# Tuning a minibinder against ApaG

The starting design is a helical, 77-residue minibinder that lays its first two helices against the β-strands of ApaG, a Co2+/Mg2+ efflux protein from Burkholderiales.

Target sequence: MTSARLVCSVQTRFLPEQSDPAQSRYAYAYTVSIENRGTLAAQLIARHWQIEEGGEPTQEVHGLGVVGQQPLLGPGESHEYTSWVQIGHPQGRMKGRFLFVSVEAEPFEVEVPAFELAFANMLH

Starting binder sequence: MSEWFREMKKWVAKELKKLLNKLIYQLEMGLISREEFAENTIEIGNILIATRGEDSPEYKEFKKTVKKVRKAVEAQQ

The predicted pose of the binder on its target:
């Protein structure tokens, strides 16, 4: 059975040089890894991020592809990209969805599980 | 089909129209070749068909625009 099966994972990193806590500016990099664990190739067409700060939805981001590209992921292939977000709270949370189109011309969505924007040493 | 999925496909169609206009400008300014323009418009067309359908107003408008540009380029040869 041929199918596209995109699995996403995210790593985050606080950016102290891009932050100014005295002015409530907290910047994070997030690195998204997307792997096609299926047998059908698919192309990333668009992304949508929802951002919560202090438990409240505050920002949404839409974009074509990722970082100016629309990668085609064949079976077993991976794509990784890094982007940035600034929030007005020391902690935040993001979740997202991607729009893909398979090489069989079928559009579908892929969810990115929610992840935290926080210092590595903020919690034990 | 989720509402997000429907709305995202509409948003993509709008953004692809903007991209087509940018490609036309770049072609007119000599910033991309005729071959580059053709390759990019084929890709845009395939995405529009997949996300909006072959009979959609967005794809029909896209086809008309691309055909007009290609005729203008061919007439200059």
């Amino acid at each position: 059975m041929t199918s596209a099966r995109l699995v996403c994972s995210v790593q985050t990193r606080f950016l102290p040089e891009q932050s100014d806590p005295a002015q409530s500016r907290y910047a994070y990099a997030y690195t998204v890894s997307i792997e096609n664990r299926g047998t059908l190739a698919a192309q990333l067409i668009a992304r949508h991020w929802q951002i919560e700060e202090g438990g409240e939805p505050t920002q949404e981001v839409h974009g074509l592809g990722v970082v100016g590209q629309q990668p085609l992921l064949g079976p077993g292939e991976s794509h990784e990209y890094t982007s940035w977000v600034q929030i007005g709270h020391p902690q935040g949370r993001m979740k997202g969805r991607f729009l893909f189109v398979s090489v069989e011309a079928e559009p579908f969505e892929v969810e990115v599980p929610a992840f935290e924007l926080a210092f590595a040493n903020m919690l034990h | 089909m989720s509402e997000w999925f429907r709305e995202m496909k509409k948003w993509v169609a709008k953004e692809l129209k903007k991209l087509l206009n940018k490609l036309i400008y770049q072609l007119e300014m000599g910033l991309i070749s005729r071959e580059e323009f053709a390759e990019n418009t084929i890709e845009i067309g395939n995405i529009l068909i997949a996300t909006r359908g072959e009979d959609s107003p967005e794809y029909k408008e896209f086809k008309k625009t691309v055909k007009k540009v290609r005729k203008a380029v061919e007439a200059q040869q």

Helix 1 supplies most of the interface. The binder's W4, F5, M8 and K9 gather around the target's L99, while its W11, V12 and E15 meet the target's L64. From helix 2, I47 rests on the target's I45, and A50 on its V101 and A105.

Every structure and outcome here reflects a computer prediction, not a laboratory measurement. Each mutant is compared with its parent, the best design so far.

## 1. E58D

How does the E58D mutant bind compared with the parent?

Result: It is predicted to bind about as well.

This helix 3 position makes no steady target contact with either side chain. Aspartate shortens it while preserving the negative charge, so the interface probably notices little. The parent stays.

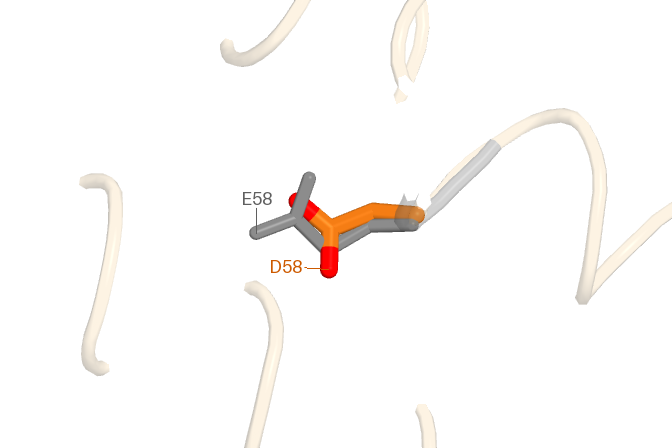
E58D, with the old side chain gray and the new one orange; target residues, blue in close-ups, are too distant to appear here. These views use one predicted model apiece and draw its polar contacts as dashes; only those that persist from model to model count as bonds in the text.

## 2. W4F

Does W4F impair binding?

Result: Yes, predicted binding is severely impaired.

In helix 1, W4 hydrogen-bonds to the target's H48 and nestles against H48, R97, L99 and E109. With phenylalanine, the binder cannot be placed reliably. The smaller ring lacks tryptophan's NH donor, suggesting that aromatic character alone is insufficient. W4 stays.

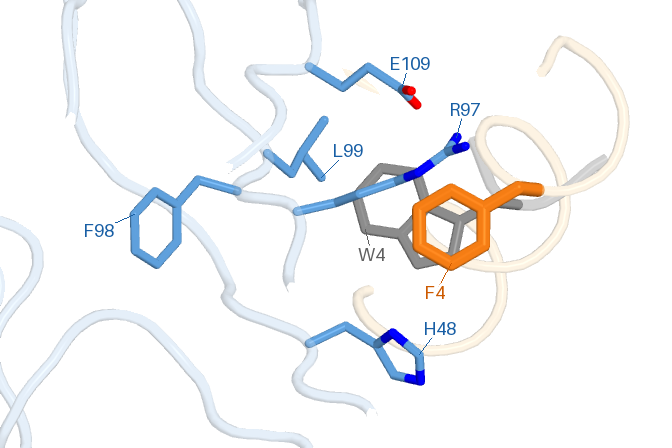
W4F beside target residues H48, R97, F98, L99 and E109.

## 3. E43H

E43H: keep or toss, binding-wise?

Result: Either, since predicted binding is about the same.

The binder's E43, in helix 2, hydrogen-bonds to the target's Q43, whereas histidine bonds to the target's Q70. One polar contact may simply substitute for another. The mutation is not carried forward.

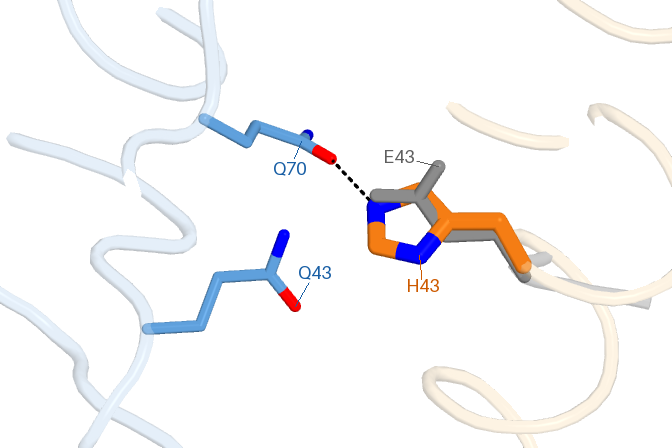
E43H with target residues Q43 and Q70.

## 4. V12T

Is the V12T mutant likely to gain or lose affinity?

Result: It is expected to lose affinity.

V12, in helix 1, sits against the target's I45 and L64. Threonine only grazes these and the nearby A46 and L99. It is similar in size but replaces a methyl with a hydroxyl, which probably suits this oily patch poorly. Valine is retained.

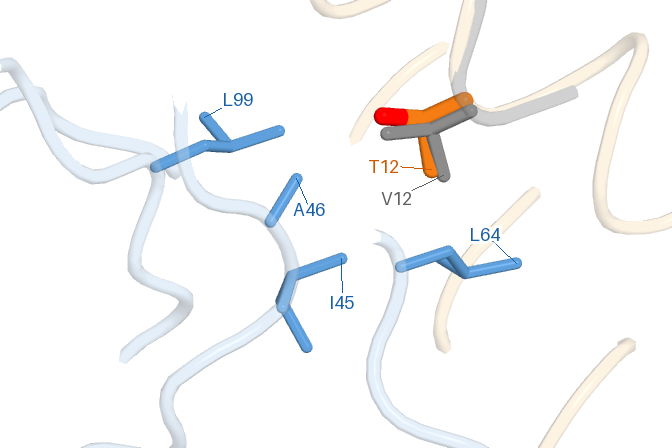
V12T among target residues I45, A46, L64 and L99.

## 5. L16T

Is the L16T mutant a stronger binder than the parent?

Result: No, it is predicted to be weaker.

Both side chains merely brush the target's L64, but the binder's A50 loses contact with the target's A105. The effect may be indirect, with polar, β-branched threonine supporting helix 1 less well. L16 stays.

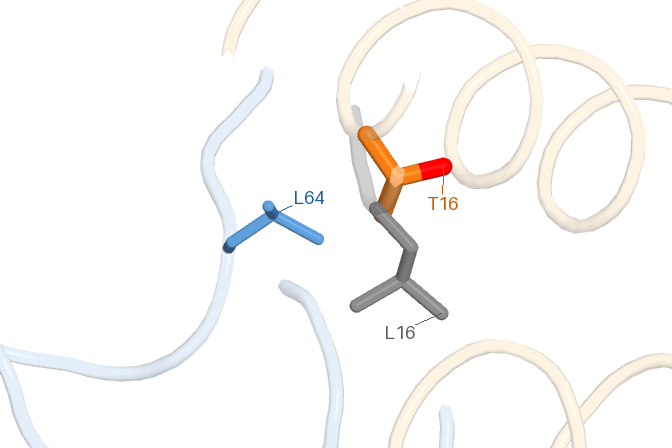
L16T near the target's L64.

## 6. W4L

How does the W4L mutant compare with the parent?

Result: Its modelled binding is much weaker.

Leucine still reaches the target's H48 and R97, but gives up L99, E109 and the hydrogen bond. Along the binder's helix 1, M8 loses target H62 and W11 loses target L64, although F5 gains target E109. Tryptophan may therefore help seat the whole helix, and it is kept.

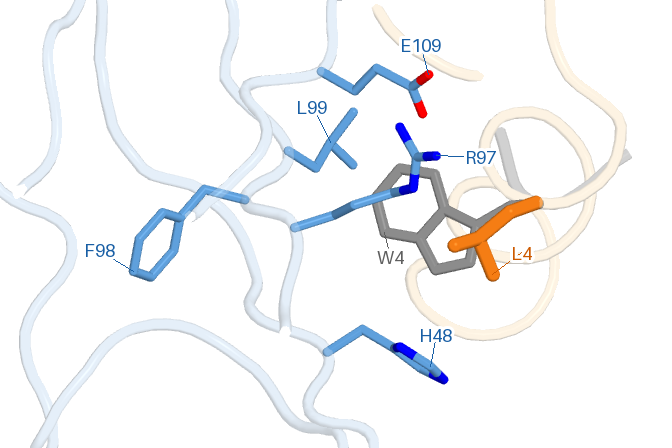
W4L with target residues H48, R97, F98, L99 and E109.

## 7. M1E

Does M1E impair binding?

Result: No, it improves predicted binding.

Neither residue at the binder's N-terminus touches the target steadily. Elsewhere, binder I47 gains contact with target V66, but the contacts offer no clear explanation. A negative charge near the start of helix 1 might stabilize that helix. This mutant becomes the parent.

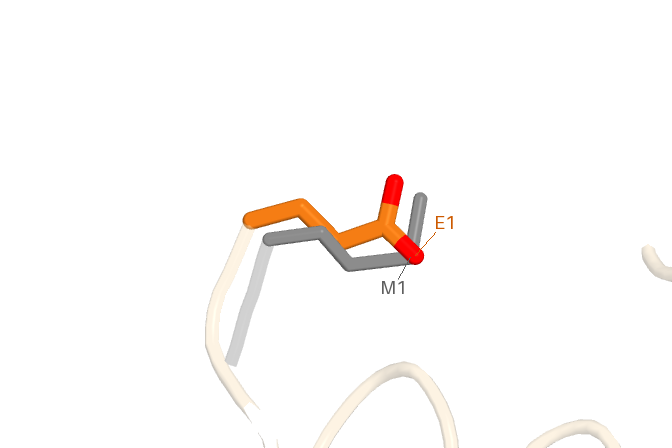
M1E, with no target residue near enough to draw.

## 8. F5L

Should F5L be kept or tossed?

Result: Keep it, because computed binding improves.

In helix 1, F5 lies against the target's L99, P107 and F108, while leucine retains only F108. A smaller hydrophobic side chain that favors helices may fit more comfortably, though the contacts alone do not explain the gain. F5L joins M1E in the parent.

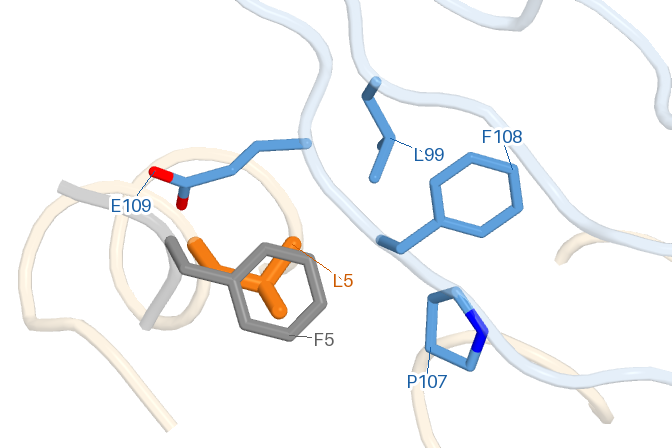
F5L beside target residues L99, P107, F108 and E109.

## 9. V12R

Should we expect V12R to raise or lower affinity?

Result: Predicted affinity falls sharply.

Valine fits against the target's I45 and L64, but with arginine no dependable binding arrangement emerges. A long, charged side chain is probably hard to accommodate on this nonpolar surface. As with threonine, the mutation is dropped.

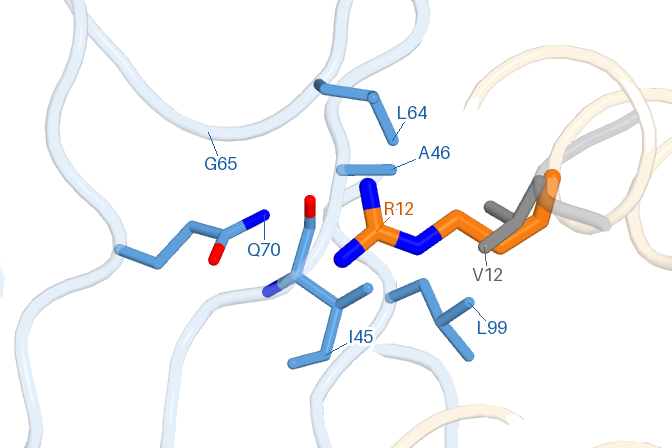
The V12R mutant overlaid on the parent's pose, with target residues I45, A46, L64, G65, Q70 and L99.

## 10. W4F and I47M

Do W4F and I47M together make a stronger binder?

Result: No, the mutant is predicted to be far weaker.

F4 touches the target's H48, R97, F98 and E109, but lacks tryptophan's hydrogen bond to H48 and contact with L99. In helix 2, residue 47 trades target I45 for Q70, and A50 loses target A105. Binder L5 gains target E109. W4F was damaging alone, so it probably contributes, while the share of I47M is unknown. Neither is kept.

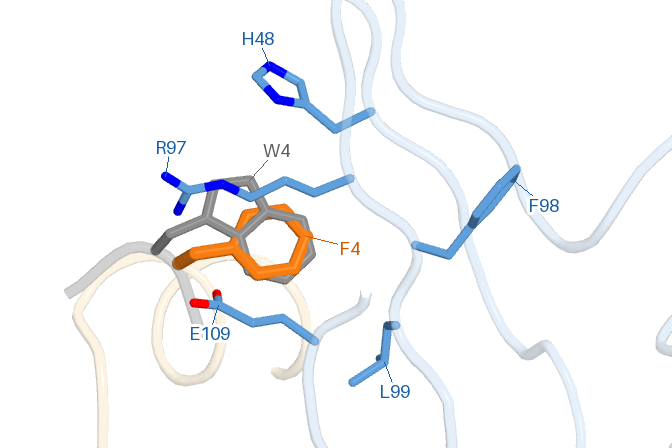
W4F in the double mutant, with target residues H48, R97, F98, L99 and E109.

## 11. W4D

How does the W4D mutant bind relative to the parent?

Result: It binds far more weakly in the prediction.

Aspartate forms a salt bridge with the target's R97 but abandons tryptophan's other partners. Binder M8 also loses target H62, while binder L5 gains target E109. A charge pair apparently cannot replace the broad ring and its hydrogen bond, so W4 remains.

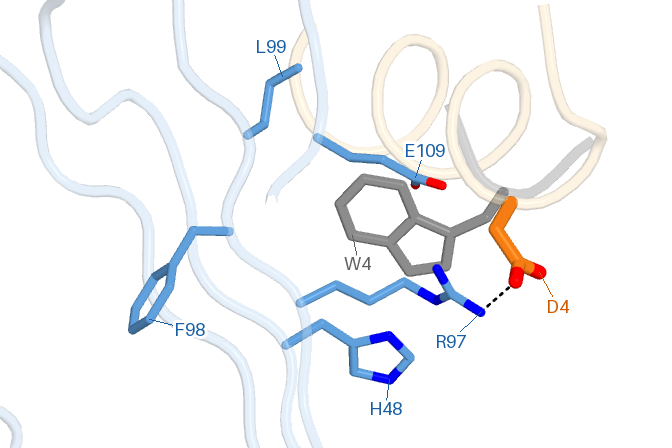
W4D with target residues H48, R97, F98, L99 and E109.

## 12. N46K and T51I

Does combining N46K with T51I impair binding?

Result: No, modelled binding improves.

Both lie in helix 2. Position 46 has no steady target contact before or after, and position 51 only skims the target's L99, V101 and P107 either way. Binder V12 even loses target I45. Isoleucine may suit its nonpolar surroundings, and lysine favors helices more than asparagine does, but neither mutation can be credited separately. Both enter the parent.

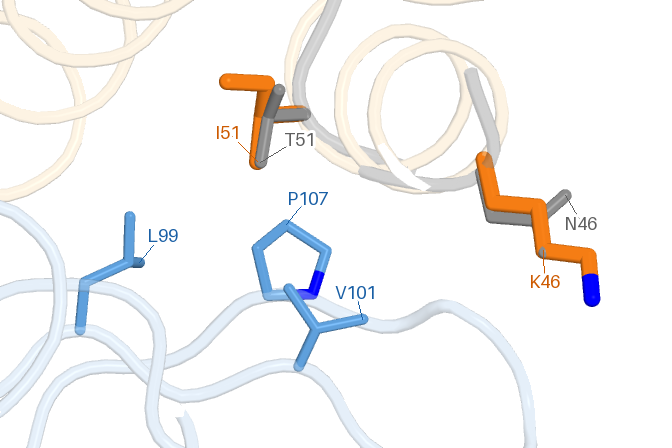
T51I and N46K, with target residues L99, V101 and P107.

## 13. R52M

Is R52M one to keep or to toss?

Result: Either would do, as predicted binding hardly changes.

Neither arginine nor methionine at this helix 2 position makes lasting contact with the target, so the charge seems dispensable. The parent retains R52.

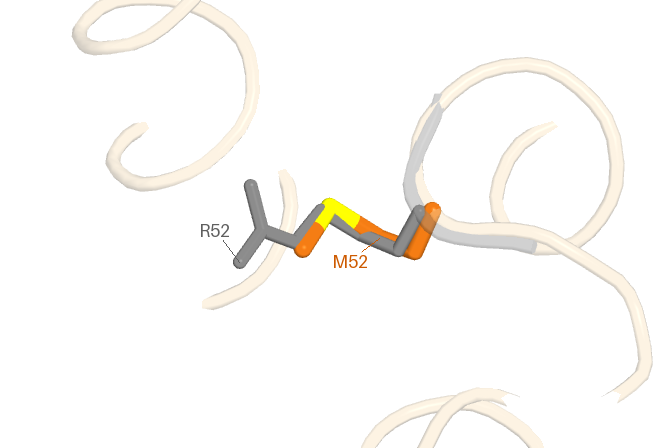
R52M, with no target residue close enough to show.

## 14. S2H and L5M

Is a mutant with S2H and L5M likely to gain or lose affinity?

Result: A loss is predicted.

In the binder's opening loop, histidine gives up serine's hydrogen bond to the target's E109. Methionine at position 5 keeps target F108 and adds L99 and E109. The missing bond, the longer side chain or both could be responsible. Neither mutation is adopted.

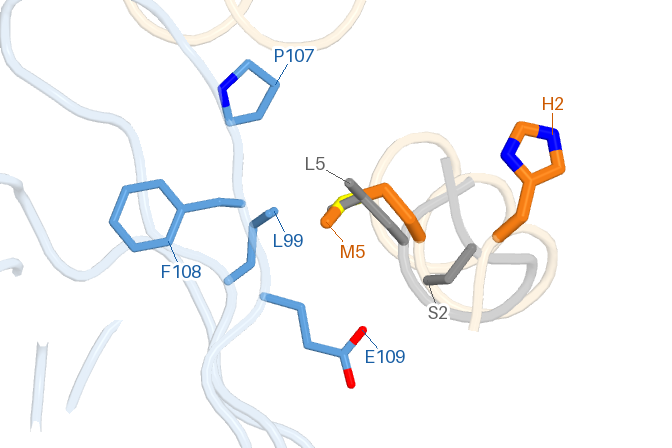
L5M and S2H, with target residues L99, P107, F108 and E109.

## 15. L5F and W11Q

Does the mutant with L5F and W11Q bind more strongly than the parent?

Result: No, its computed binding is much weaker.

In helix 1, W11 covers the target's H62, G63 and L64, whereas glutamine scarcely reaches H62. F5 spreads from target F108 onto L99, P107 and E109. Other binder contacts shift too: S2, W4 and M8 lose target E109, L99 and H62 respectively, while M8 gains target F98 and L16 gains target L64.

L5F undoes an earlier gain, and removing the W11 ring plausibly adds to the cost, though W11Q is not tested alone. The parent stays.

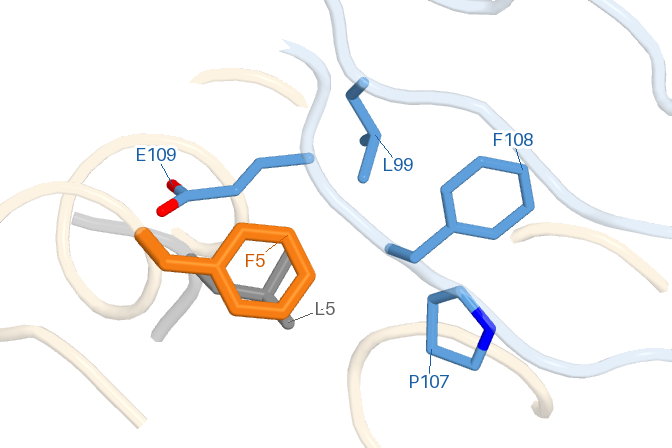
L5F with target residues L99, P107, F108 and E109.

## 16. W4E and L5I

How does binding change with W4E and L5I?

Result: It is predicted to weaken greatly.

The parent's W4 grips the patch around target H48, and its L5 meets target F108. The mutant's placement is too uncertain to assign contacts. Earlier replacements make losing tryptophan the likelier cause, although β-branched isoleucine could also disturb helix 1. Both mutations are discarded.

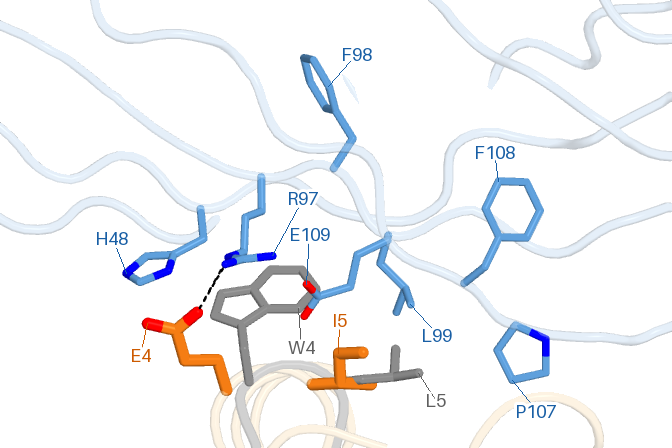
W4E and L5I, with target residues including H48, R97, L99, F108 and E109.

## 17. W4F and I47L

Does pairing W4F with I47L impair binding?

Result: Yes, predicted binding is impaired.

F4 again lacks the hydrogen bond to target H48 and the contact with target L99. Binder L47 preserves contact with target I45, but binder A50 loses target V101. The drop is smaller than with W4F and I47M, perhaps because leucine stays on I45, although the parents also differ. Neither mutation is kept.

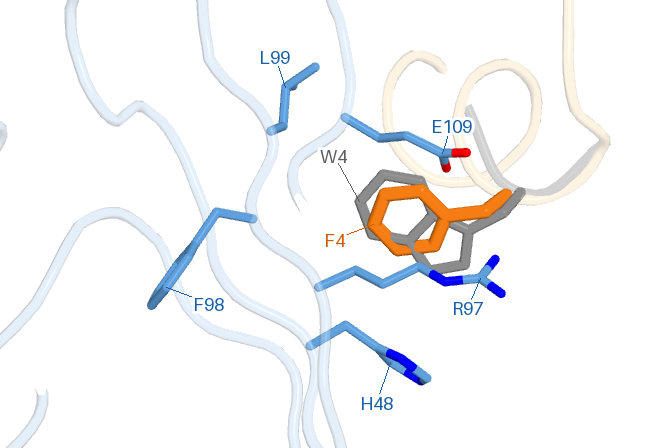
W4F in this double mutant, beside target residues H48, R97, F98, L99 and E109.

## The final design and what ApaG wants

The best design is mutant 12, which carries M1E, F5L, N46K and T51I. It is predicted to bind far better than the start, with a confidently modelled interface.

Final binder sequence: ESEWLREMKKWVAKELKKLLNKLIYQLEMGLISREEFAENTIEIGKILIAIRGEDSPEYKEFKKTVKKVRKAVEAQQ

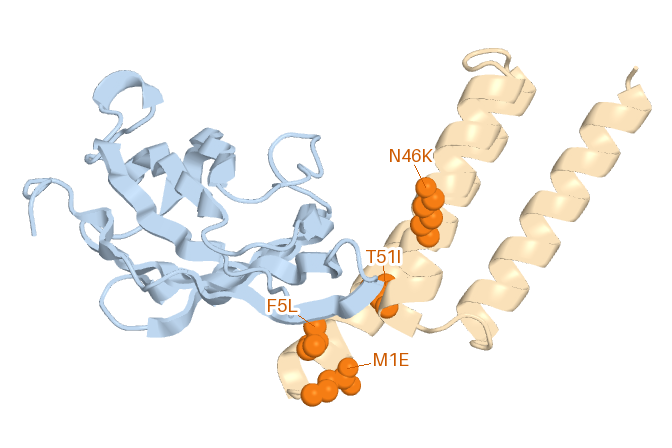
The final complex, with the target pale blue, the binder pale orange and side chains that differ from the start as orange spheres.

Above all, the predictions favor tryptophan at binder position 4, where it hydrogen-bonds to the target's H48 and spans R97, F98, L99 and E109. Along the same helix, they favor leucine over phenylalanine at 5, against target F108, and small, nonpolar valine at 12, against target L64 and L99. Leucine is preferred to threonine at 16. A broad ring at 11 and a hydrogen-bonding serine at 2 also look useful, though that evidence comes from double mutants.

The binder's M8, K9, E15 and A50 also line the interface but are never varied, and its hydrophobic I47 covers target I45. Positions with little or no direct contact are worth exploring too, as M1E and the N46K and T51I pair show.

The predictions argue against shrinking W4, even in exchange for a salt bridge, against polar or charged side chains at 12, and against assuming that a residue touching more of the target makes a better design.